# Substitutions in a minibinder against a DUF1844 protein

The surface covered by this binder was mostly helical, with nonpolar side chains lying among charged and polar ones. It belonged to a DUF1844 domain-containing protein from Halomonadaceae.

Target sequence: MAGLLNQGMAPQQPQGERQPQGAPQPPPREPQQGQDASVNYEPDQGQQMYQVLTEAMLESLYAGEGAEQVLASHEDVVEAMGQVIATTMLTAHQALTDDGSTVPPGIMFQAAMEVAKAVGEMAVHMQRLPAEGNGEEIEAAFMMALARFGQMADDLSPAQKQRYAELIGALRDAKQESQGQAPADEPMTQGGM

Starting minibinder, 93 residues: NELIDFIFNFIYNSQTDDDWIVRFFMRIMYYFLRRYLKREPPEEYGSERGRKVAVLYYIIRRYLEENGLDVDDLDADDFRKIRAYFLDYLDRQ

Folding the sequences together gives this model.
């Protein structure tokens, strides 16, 4: 399969990076932390990377019947969905790495949310999830997938590992605050009680 | 905190129309921005970044108040409106 990943919008640029003198330049950007392209990106490039990555991951998800077989055979549907999401993420990550590319963690996080929704829809079609009120199960599967992806993707840079850890932490904190609990790393209640 | 770049890029670049994705992201964003502003006292939001954080949080909070919504009840139409308000602010800078 000649995947969309081989036509990725953000291939590595070993050479041919052009900064033509005299060409109009965009206004100076002041990215707050934007010198590391492995974790930061310009908005228009981010949109393109996200679209291409999502399409490739969904194509991978639906290739063959492997994802459906995992969803059908697992006793715990949340764990099955988490496994499928993580495998889809790892497959895309490895295809990018094999092509000498990477994507910032925020882009992978966005694309993986689309995949998590698609996997949830597969589980609904297979009658392993209800059609309505399944958001908690999809969320739990997505959180499992992020943790598993972080364990299996052993070639992430330190900056990328840190960004994934921050995204996962924010996800846990938001869940706890939505449920009326203080985040685990906070003292009792904002210290100011 | 590098999550602010993720949040701004998601707002800027997202074209999702899926309600689950919107609710999931908006919950992360709203509570993170709220916590960030409490921990990093805004000295006039002396950076452009701090000012954008405050404006985004204010837009979300006002939207929730004016429409009688909880952040967990937002849908894709709500997100598109909130996004449009924030992008309009950015264009006027």
């Amino acid at each position: 399969m000649a995947g969309l990943l081989n036509q990725g919008m953000a291939p590595q640029q070993p050479q041919g990076e052009r900064q033509p003198q005299g060409a109009p330049q965009p206004p100076p950007r002041e990215p707050q932390q934007g010198q590391d392209a492995s974790v930061n990106y310009e908005p228009d490039q981010g949109q393109q990377m996200y679209q291409v990555l999502t399409e490739a991951m969904l194509e991978s998800l639906y290739a063959g019947e492997g994802a459906e077989q995992v969803l059908a055979s697992h006793e715990d549907v949340v764990e099955a969905m988490g496994q499928v999401i993580a495998t889809t993420m790892l497959t895309a990550h490895q295809a990018l790495t094999d092509d000498g590319s990477t994507v910032p963690p925020g882009i992978m996080f966005q694309a993986a949310m689309e995949v998590a929704k698609a996997v949830g829809e597969m589980a609904v079609h297979m009658q392993r999830l209800p059609a309505e009120g399944n958001g908690e199960e999809i969320e739990a599967a997505f959180m499992m997938a992020l943790a598993r992806f972080g364990q299996m993707a052993d070639d992430l840079s330190p900056a990328q590992k840190q960004r994934y850890a921050e995204l996962i932490g924010a996800l846990r904190d938001a869940k706890q605050e939505s449920q009326g609990q203080a985040p685990a790393d906070e003292p009792m209640t904002q210290g100011g009680m | 905190n590098e999550l602010i770049d993720f949040i701004f890029n998601f707002i800027y670049n997202s074209q999702t129309d899926d309600d689950w994705i919107v609710r999931f992201f908006m919950r992360i964003m709203y509570y993170f921005l709220r916590r960030y502003l409490k921990r990093e006292p805004p000295e006039e939001y002396g950076s452009e970044r701090g000012r954008k954080v405050a404006v985004l949080y204010y837009i979300i909070r006002r939207y929730l108040e004016e429409n009688g919504l909880d952040v967990d009840d937002l849908d894709a139409d709500d997100f598109r409106k909130i996004r449009a308000y924030f992008l309009d602010y950015l264009d006027r800078q």

All structures and outcomes here were computed, and none was measured. Each design was made from the best one so far, called the template, and compared with it. Substitutions were always in the binder.

## Valine in place of Leu3, lysine in place of Arg34

With these two substitutions, predicted binding improved over the starting design. In the first helix, Val3 lay against the target's Glu166, Leu167 and Ala170, just as the larger leucine had. In the second, Lys34 gave up arginine's salt bridge to target Glu177. The binder shifted, but the contacts did not explain the gain. Both substitutions entered the template.

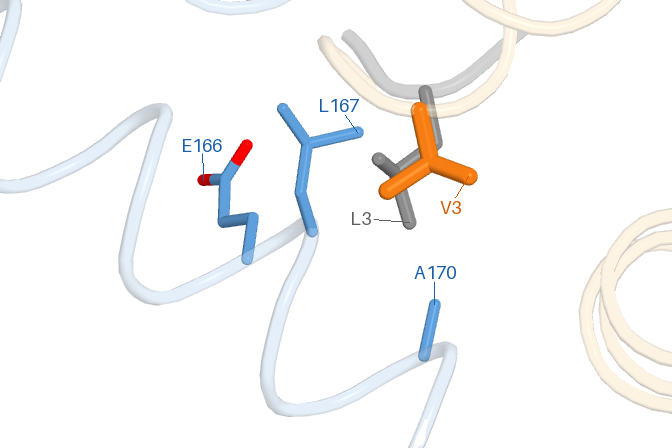
Valine (orange) in place of Leu3 (gray), with target Glu166, Leu167 and Ala170 (blue). These views use one predicted model apiece and draw its polar contacts as dashes; the text follows the consensus of the predictions, so the two can differ.

## Lysine in place of Glu2, proline in place of Leu90

Predicted affinity fell sharply with this pair, and the binder could not be placed reliably. Glu2 had formed a salt bridge with target Arg163, which lysine might repel. Leu90 had no lasting target contact, but proline could disrupt the fifth helix, where it sat. Either might have been responsible.

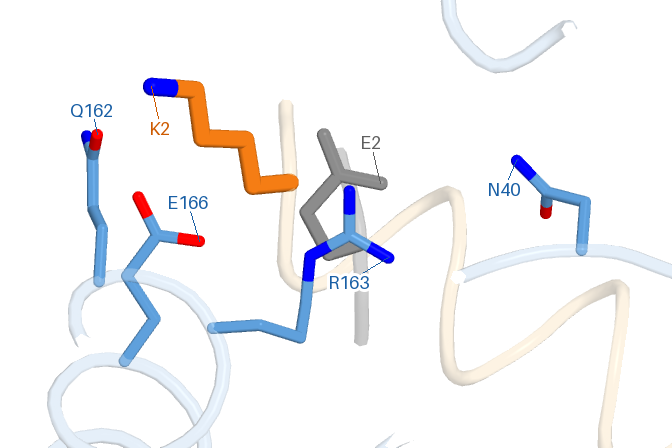
Lysine in place of Glu2, with target Arg163 and Glu166.

## Glutamine in place of Phe25, valine in place of Arg49

This design was modelled as a much weaker binder than the template, again without a dependable placement. Phe25, in the second helix, had only grazed target Met113, and Arg49, in the fourth, had no regular partner on the target. Such sparse contacts left the loss unexplained, though damage to the binder's fold was possible.

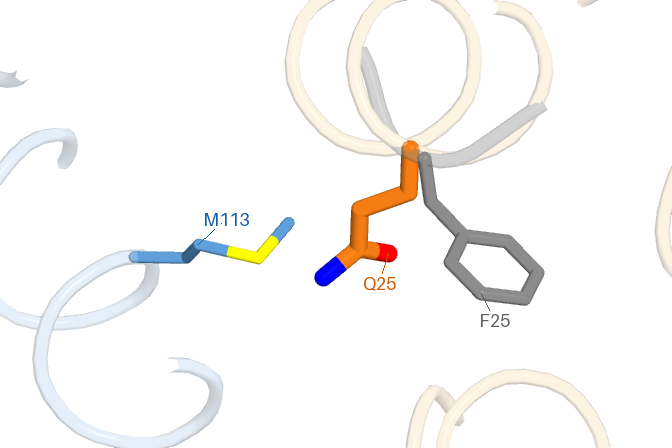
Glutamine in place of Phe25, overlaid on the template's pose, with target Met113.

## Alanine in place of Asp5

With alanine here, the interface was predicted to bind about as before. Asp5 had brushed target Asn40 and Tyr41 from the first helix, and alanine still brushed Tyr41, suggesting that the charge contributed little. The template was unchanged.

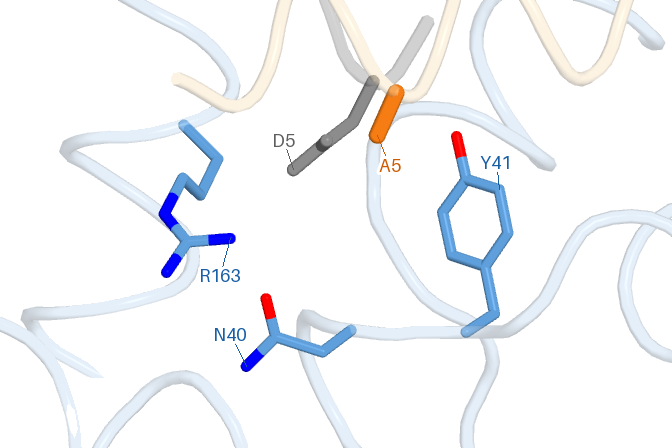
Alanine in place of Asp5, with target Asn40, Tyr41 and Arg163.

## Aspartate in place of Glu2, valine in place of Asn9

According to the model, this pair greatly lowered affinity. The shorter Asp2 still touched target Arg163 but lost the salt bridge. Val9, also in the first helix, exchanged a hydrogen bond to target Gln110 for packing against target Tyr41 and Pro43. Either missing polar interaction, or valine's poor fit in helices, could have contributed.

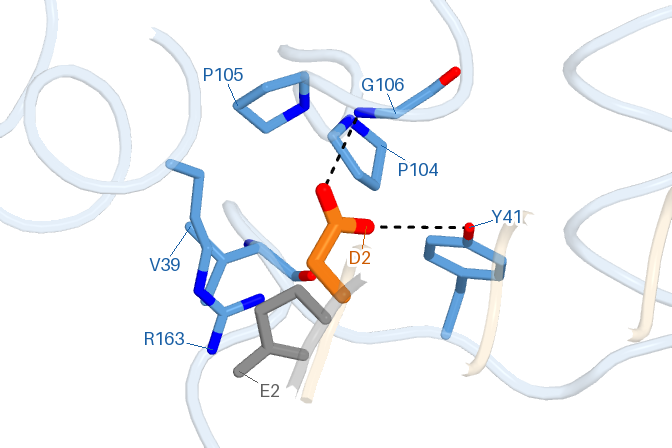
Aspartate in place of Glu2, the old binder overlaid on the new pose, with target Pro105, Gly106 and Arg163.

## Tryptophan in place of Asn13

With tryptophan here, computed binding improved over the template. Asn13 had rested against target Gln47 alone, whereas Trp13 reached from the first helix to the target's Tyr41, Gly46, Gln47, Tyr50 and Ile107. Its broad ring probably covered a partly nonpolar patch that asparagine was too small to fill.

As the binder shifted, its Phe6 gained contact with target Met113, Asn9 a hydrogen bond to target Tyr41, and Arg35 a salt bridge to target Glu177. This design became the template.

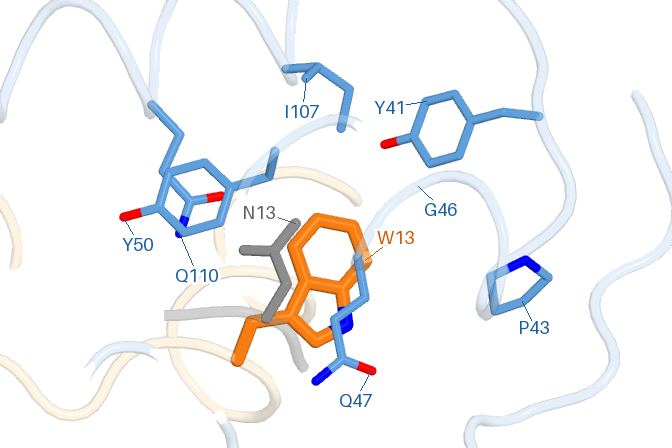
Tryptophan in place of Asn13, with target Tyr41, Gly46, Gln47, Tyr50 and Ile107.

## Glycine in place of Arg35, glutamate in place of Lys38, methionine in place of Leu87

Predicted affinity diminished with these three substitutions. Gly35 lost the salt bridge to target Glu177 and may have loosened the second helix. Position 38 made no sustained target contact before or after, and Met87 only skimmed target Pro20. The missing arginine was a plausible cause, though this design did not isolate it.

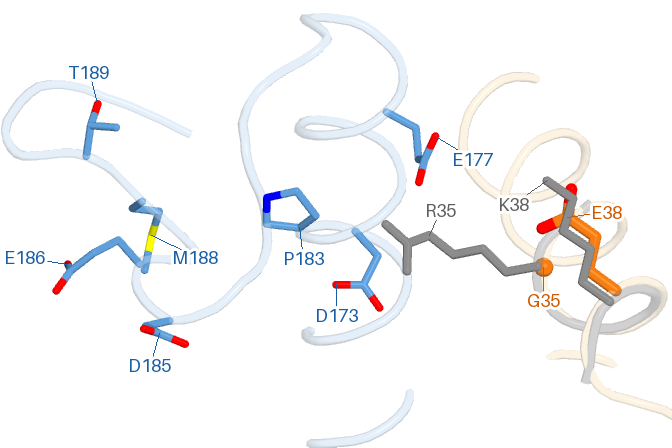
Glycine in place of Arg35 and glutamate in place of Lys38, with target Asp173 and Glu177.

## Serine in place of Ile28

The serine design was predicted to be by far the weaker binder. Ile28, in the second helix, had nestled against target Leu171, while serine scarcely reached that residue or target Ala174. The binder moved, and its Phe6 lost contact with target Gln110 and Met113. A small polar side chain probably left this hydrophobic spot poorly filled.

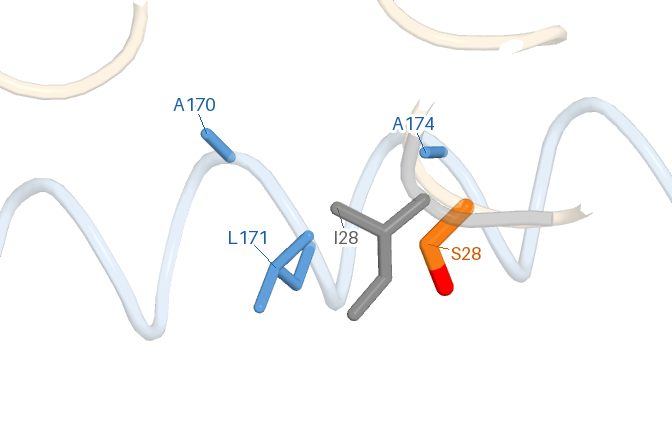
Serine in place of Ile28, with target Ala170, Leu171 and Ala174.

## Isoleucine in place of Phe32

With isoleucine here, the modelled interface bound much worse. Ile32 actually sat more firmly against target Ala170 than phenylalanine had. However, binder Glu2, Val3 and Phe6 lost their respective contacts with target Leu167, Ala170 and Met113. The aromatic ring in the second helix may have helped position the first, a role that its faint target contact would not reveal.

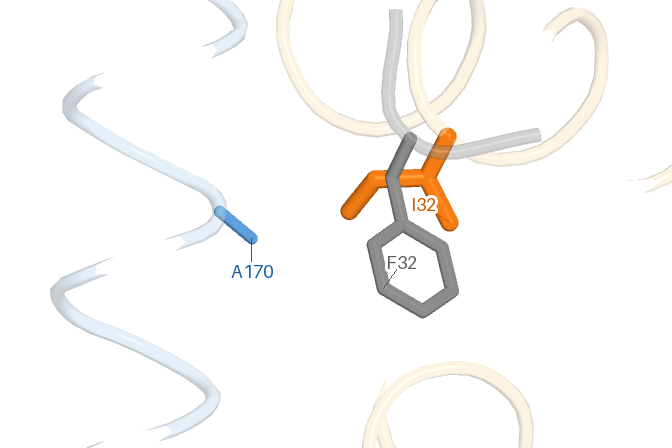
Isoleucine in place of Phe32, with target Ala170.

## Serine in place of Ile28, glutamate in place of Asp72

The model indicated that this pair lowered affinity. Ser28 again gave up the packing against target Leu171, and Glu72, in a loop, had less contact with target Ser178 than aspartate had. The loss was smaller than with serine alone, so Glu72 may have softened it, although its own contacts did not show how. Neither substitution was kept.

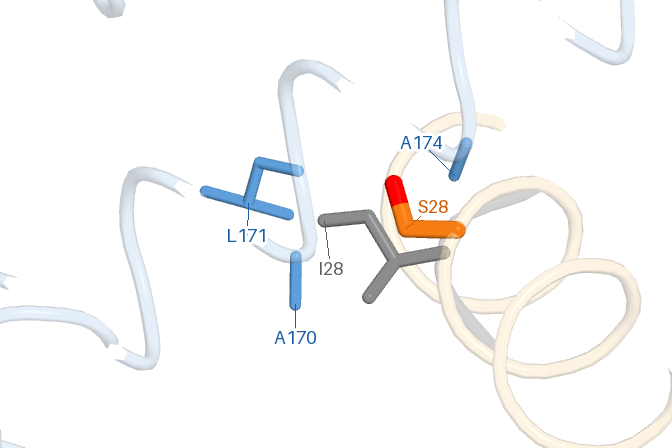
Serine in place of Ile28, shown with target Ala170, Leu171 and Ala174.

## Glutamate in place of Pro42, lysine in place of Leu69, tyrosine in place of Phe79

With this trio, predicted binding improved over the template. The positions lay in the third helix, a loop and the fifth helix, respectively, and none consistently touched the target before or after. All became more polar and the binder shifted, so an indirect effect was conceivable, but the contacts offered no explanation. All three were carried forward.

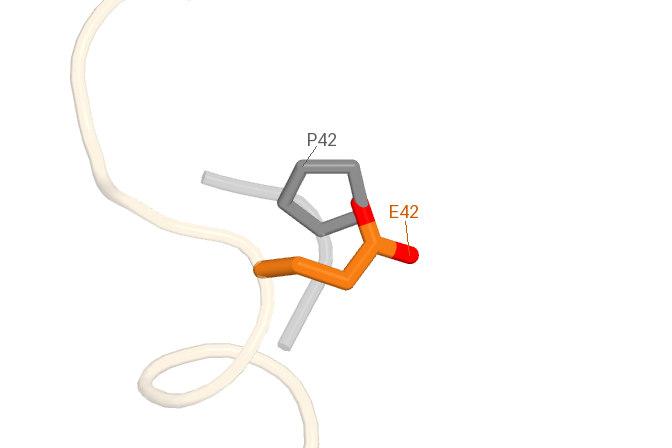
Glutamate in place of Pro42, the old binder overlaid on the new pose, with no target residue near enough to draw.

## Phenylalanine in place of Leu90

Predicted affinity was roughly retained with phenylalanine. Neither side chain engaged the target steadily. The binder shifted, giving its Asp5 a salt bridge to target Arg29 and its Phe8 contact with target Pro27, but these additions brought no clear benefit. The template kept leucine.

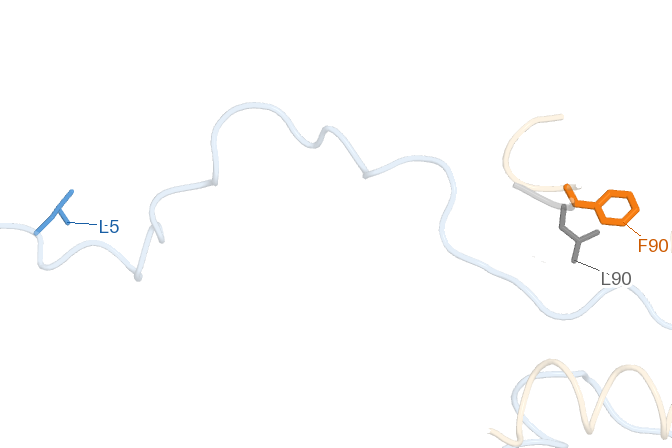
Phenylalanine in place of Leu90, with target Leu5.

## Tryptophan in place of Leu90

This design was computed to be neither clearly stronger nor weaker than the template, and was not adopted. Trp90 also found no lasting target partner, though binder Trp13 regained contact with target Tyr41. Position 90 seemed to tolerate large rings without profiting from them.

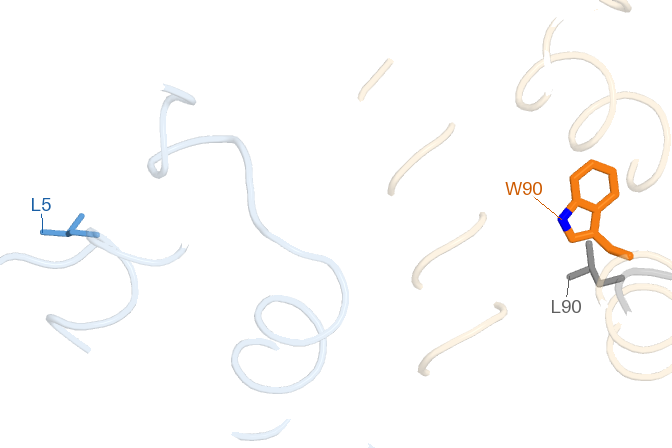
Tryptophan in place of Leu90, with target Leu5.

## Glutamine in place of Arg35

With glutamine here, the interface was expected to bind worse. In this template, Arg35 packed against target Asp173 and formed a salt bridge with it, whereas the shorter, neutral glutamine merely grazed target Glu177. Because glutamine suits helices, this result pointed to charge and reach more directly than the earlier glycine design had.

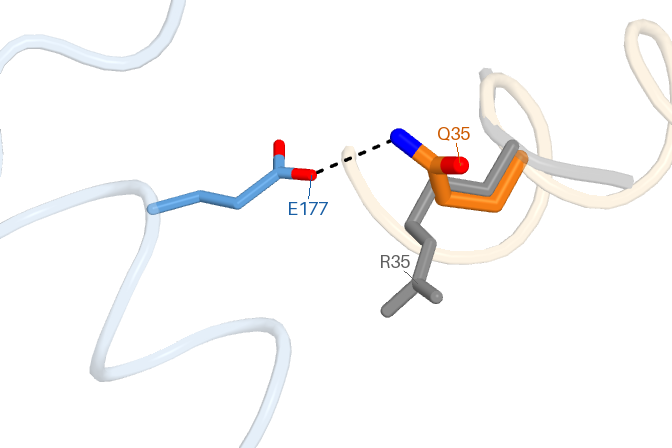
Glutamine in place of Arg35, the old binder overlaid on the new pose, with target Glu177.

## Glycine in place of Glu2

By the model's estimate, glycine left affinity about the same. Glu2 had made a salt bridge to target Arg163, a hydrogen bond to the backbone of target Gly106 and contact with target Leu167. Glycine only brushed target Arg163 and Glu166.

Interactions so near the chain's end may have been worth little. That cast suspicion on the accompanying substitutions in the two earlier designs that changed Glu2, although their template was different. Glu2 stayed.

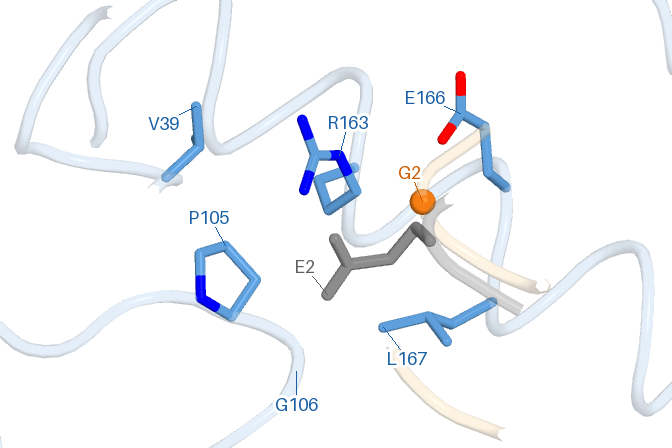
Glycine in place of Glu2, with target Gly106, Arg163, Glu166 and Leu167.

## Tyrosine in place of Phe10, aspartate in place of Tyr31, phenylalanine in place of Asp88

With these substitutions, predicted binding deteriorated greatly. In the first helix, Tyr10 kept contact with target Gln110 but lost Met113. In the second, Asp31 put a negative charge beside target Glu177, where the tyrosine ring had rested. Position 88 remained without a steady target partner, and binder Arg35 lost its salt bridge to target Asp173. Repulsion and lost packing were both plausible causes, but could not be separated.

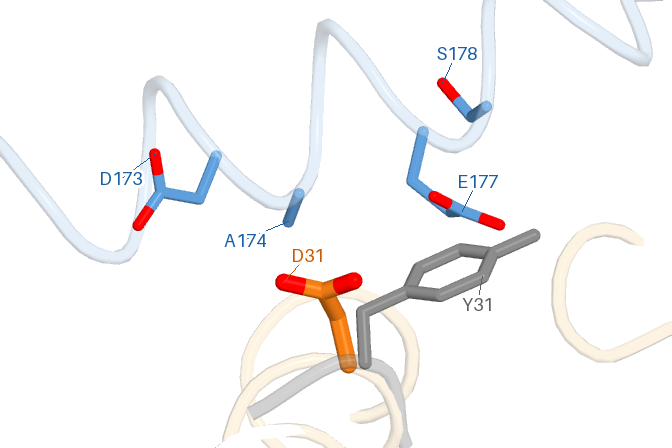
Aspartate in place of Tyr31, with target Asp173, Ala174, Glu177 and Ser178.

## What the target wants from a binder

The best design carried valine in place of Leu3, tryptophan in place of Asn13, lysine in place of Arg34, glutamate in place of Pro42, lysine in place of Leu69 and tyrosine in place of Phe79. It was predicted to bind far better than the start, with a confidently modelled interface.

Final sequence: NEVIDFIFNFIYWSQTDDDWIVRFFMRIMYYFLKRYLKREPEEEYGSERGRKVAVLYYIIRRYLEENGKDVDDLDADDYRKIRAYFLDYLDRQ

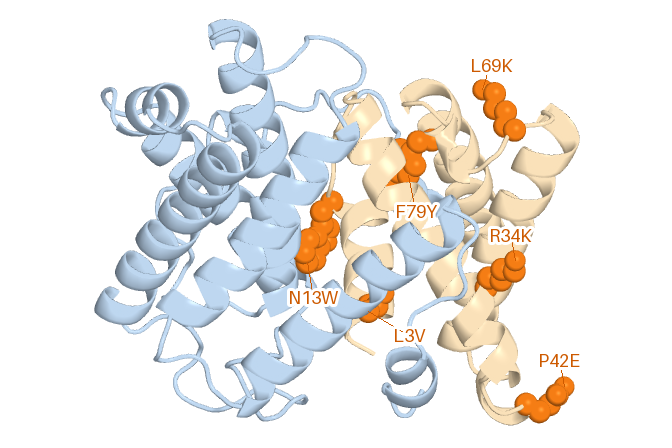
The final complex, with the target pale blue, the binder pale orange and the substituted side chains as orange spheres.

The predictions favored two helices presenting large hydrophobic side chains. On the first, Phe6 and Phe10 covered the area around target Gln110 and Met113, while Trp13, the only substitution to help when made alone, reached target Tyr50 and Ile107. On the second, Trp20 lay against target Ala116 and Ile138, Phe24 against target Phe142 and Leu171, Ile28 against that same leucine, and Tyr31 against target Ala174 and Glu177.

Around them, binder Asp18, Arg27 and Arg35 paired with target Lys117, Glu139 and Asp173, respectively. Binder positions 18, 20, 24 and 27 were never varied, so their importance rested on modelled contacts alone.

Overall, the predictions favored a broad aromatic at binder position 13, nonpolar bulk at 28, phenylalanine at 32 and a long, positive side chain at 35. They tolerated glycine at 2, alanine at 5 and large rings at 90. They argued against a small polar residue at 28, isoleucine at 32 and loss of charge at 35. Less certainly, since these came with other substitutions, they also argued against a polar residue at 25, proline within the fifth helix and an acidic side chain facing target Glu177.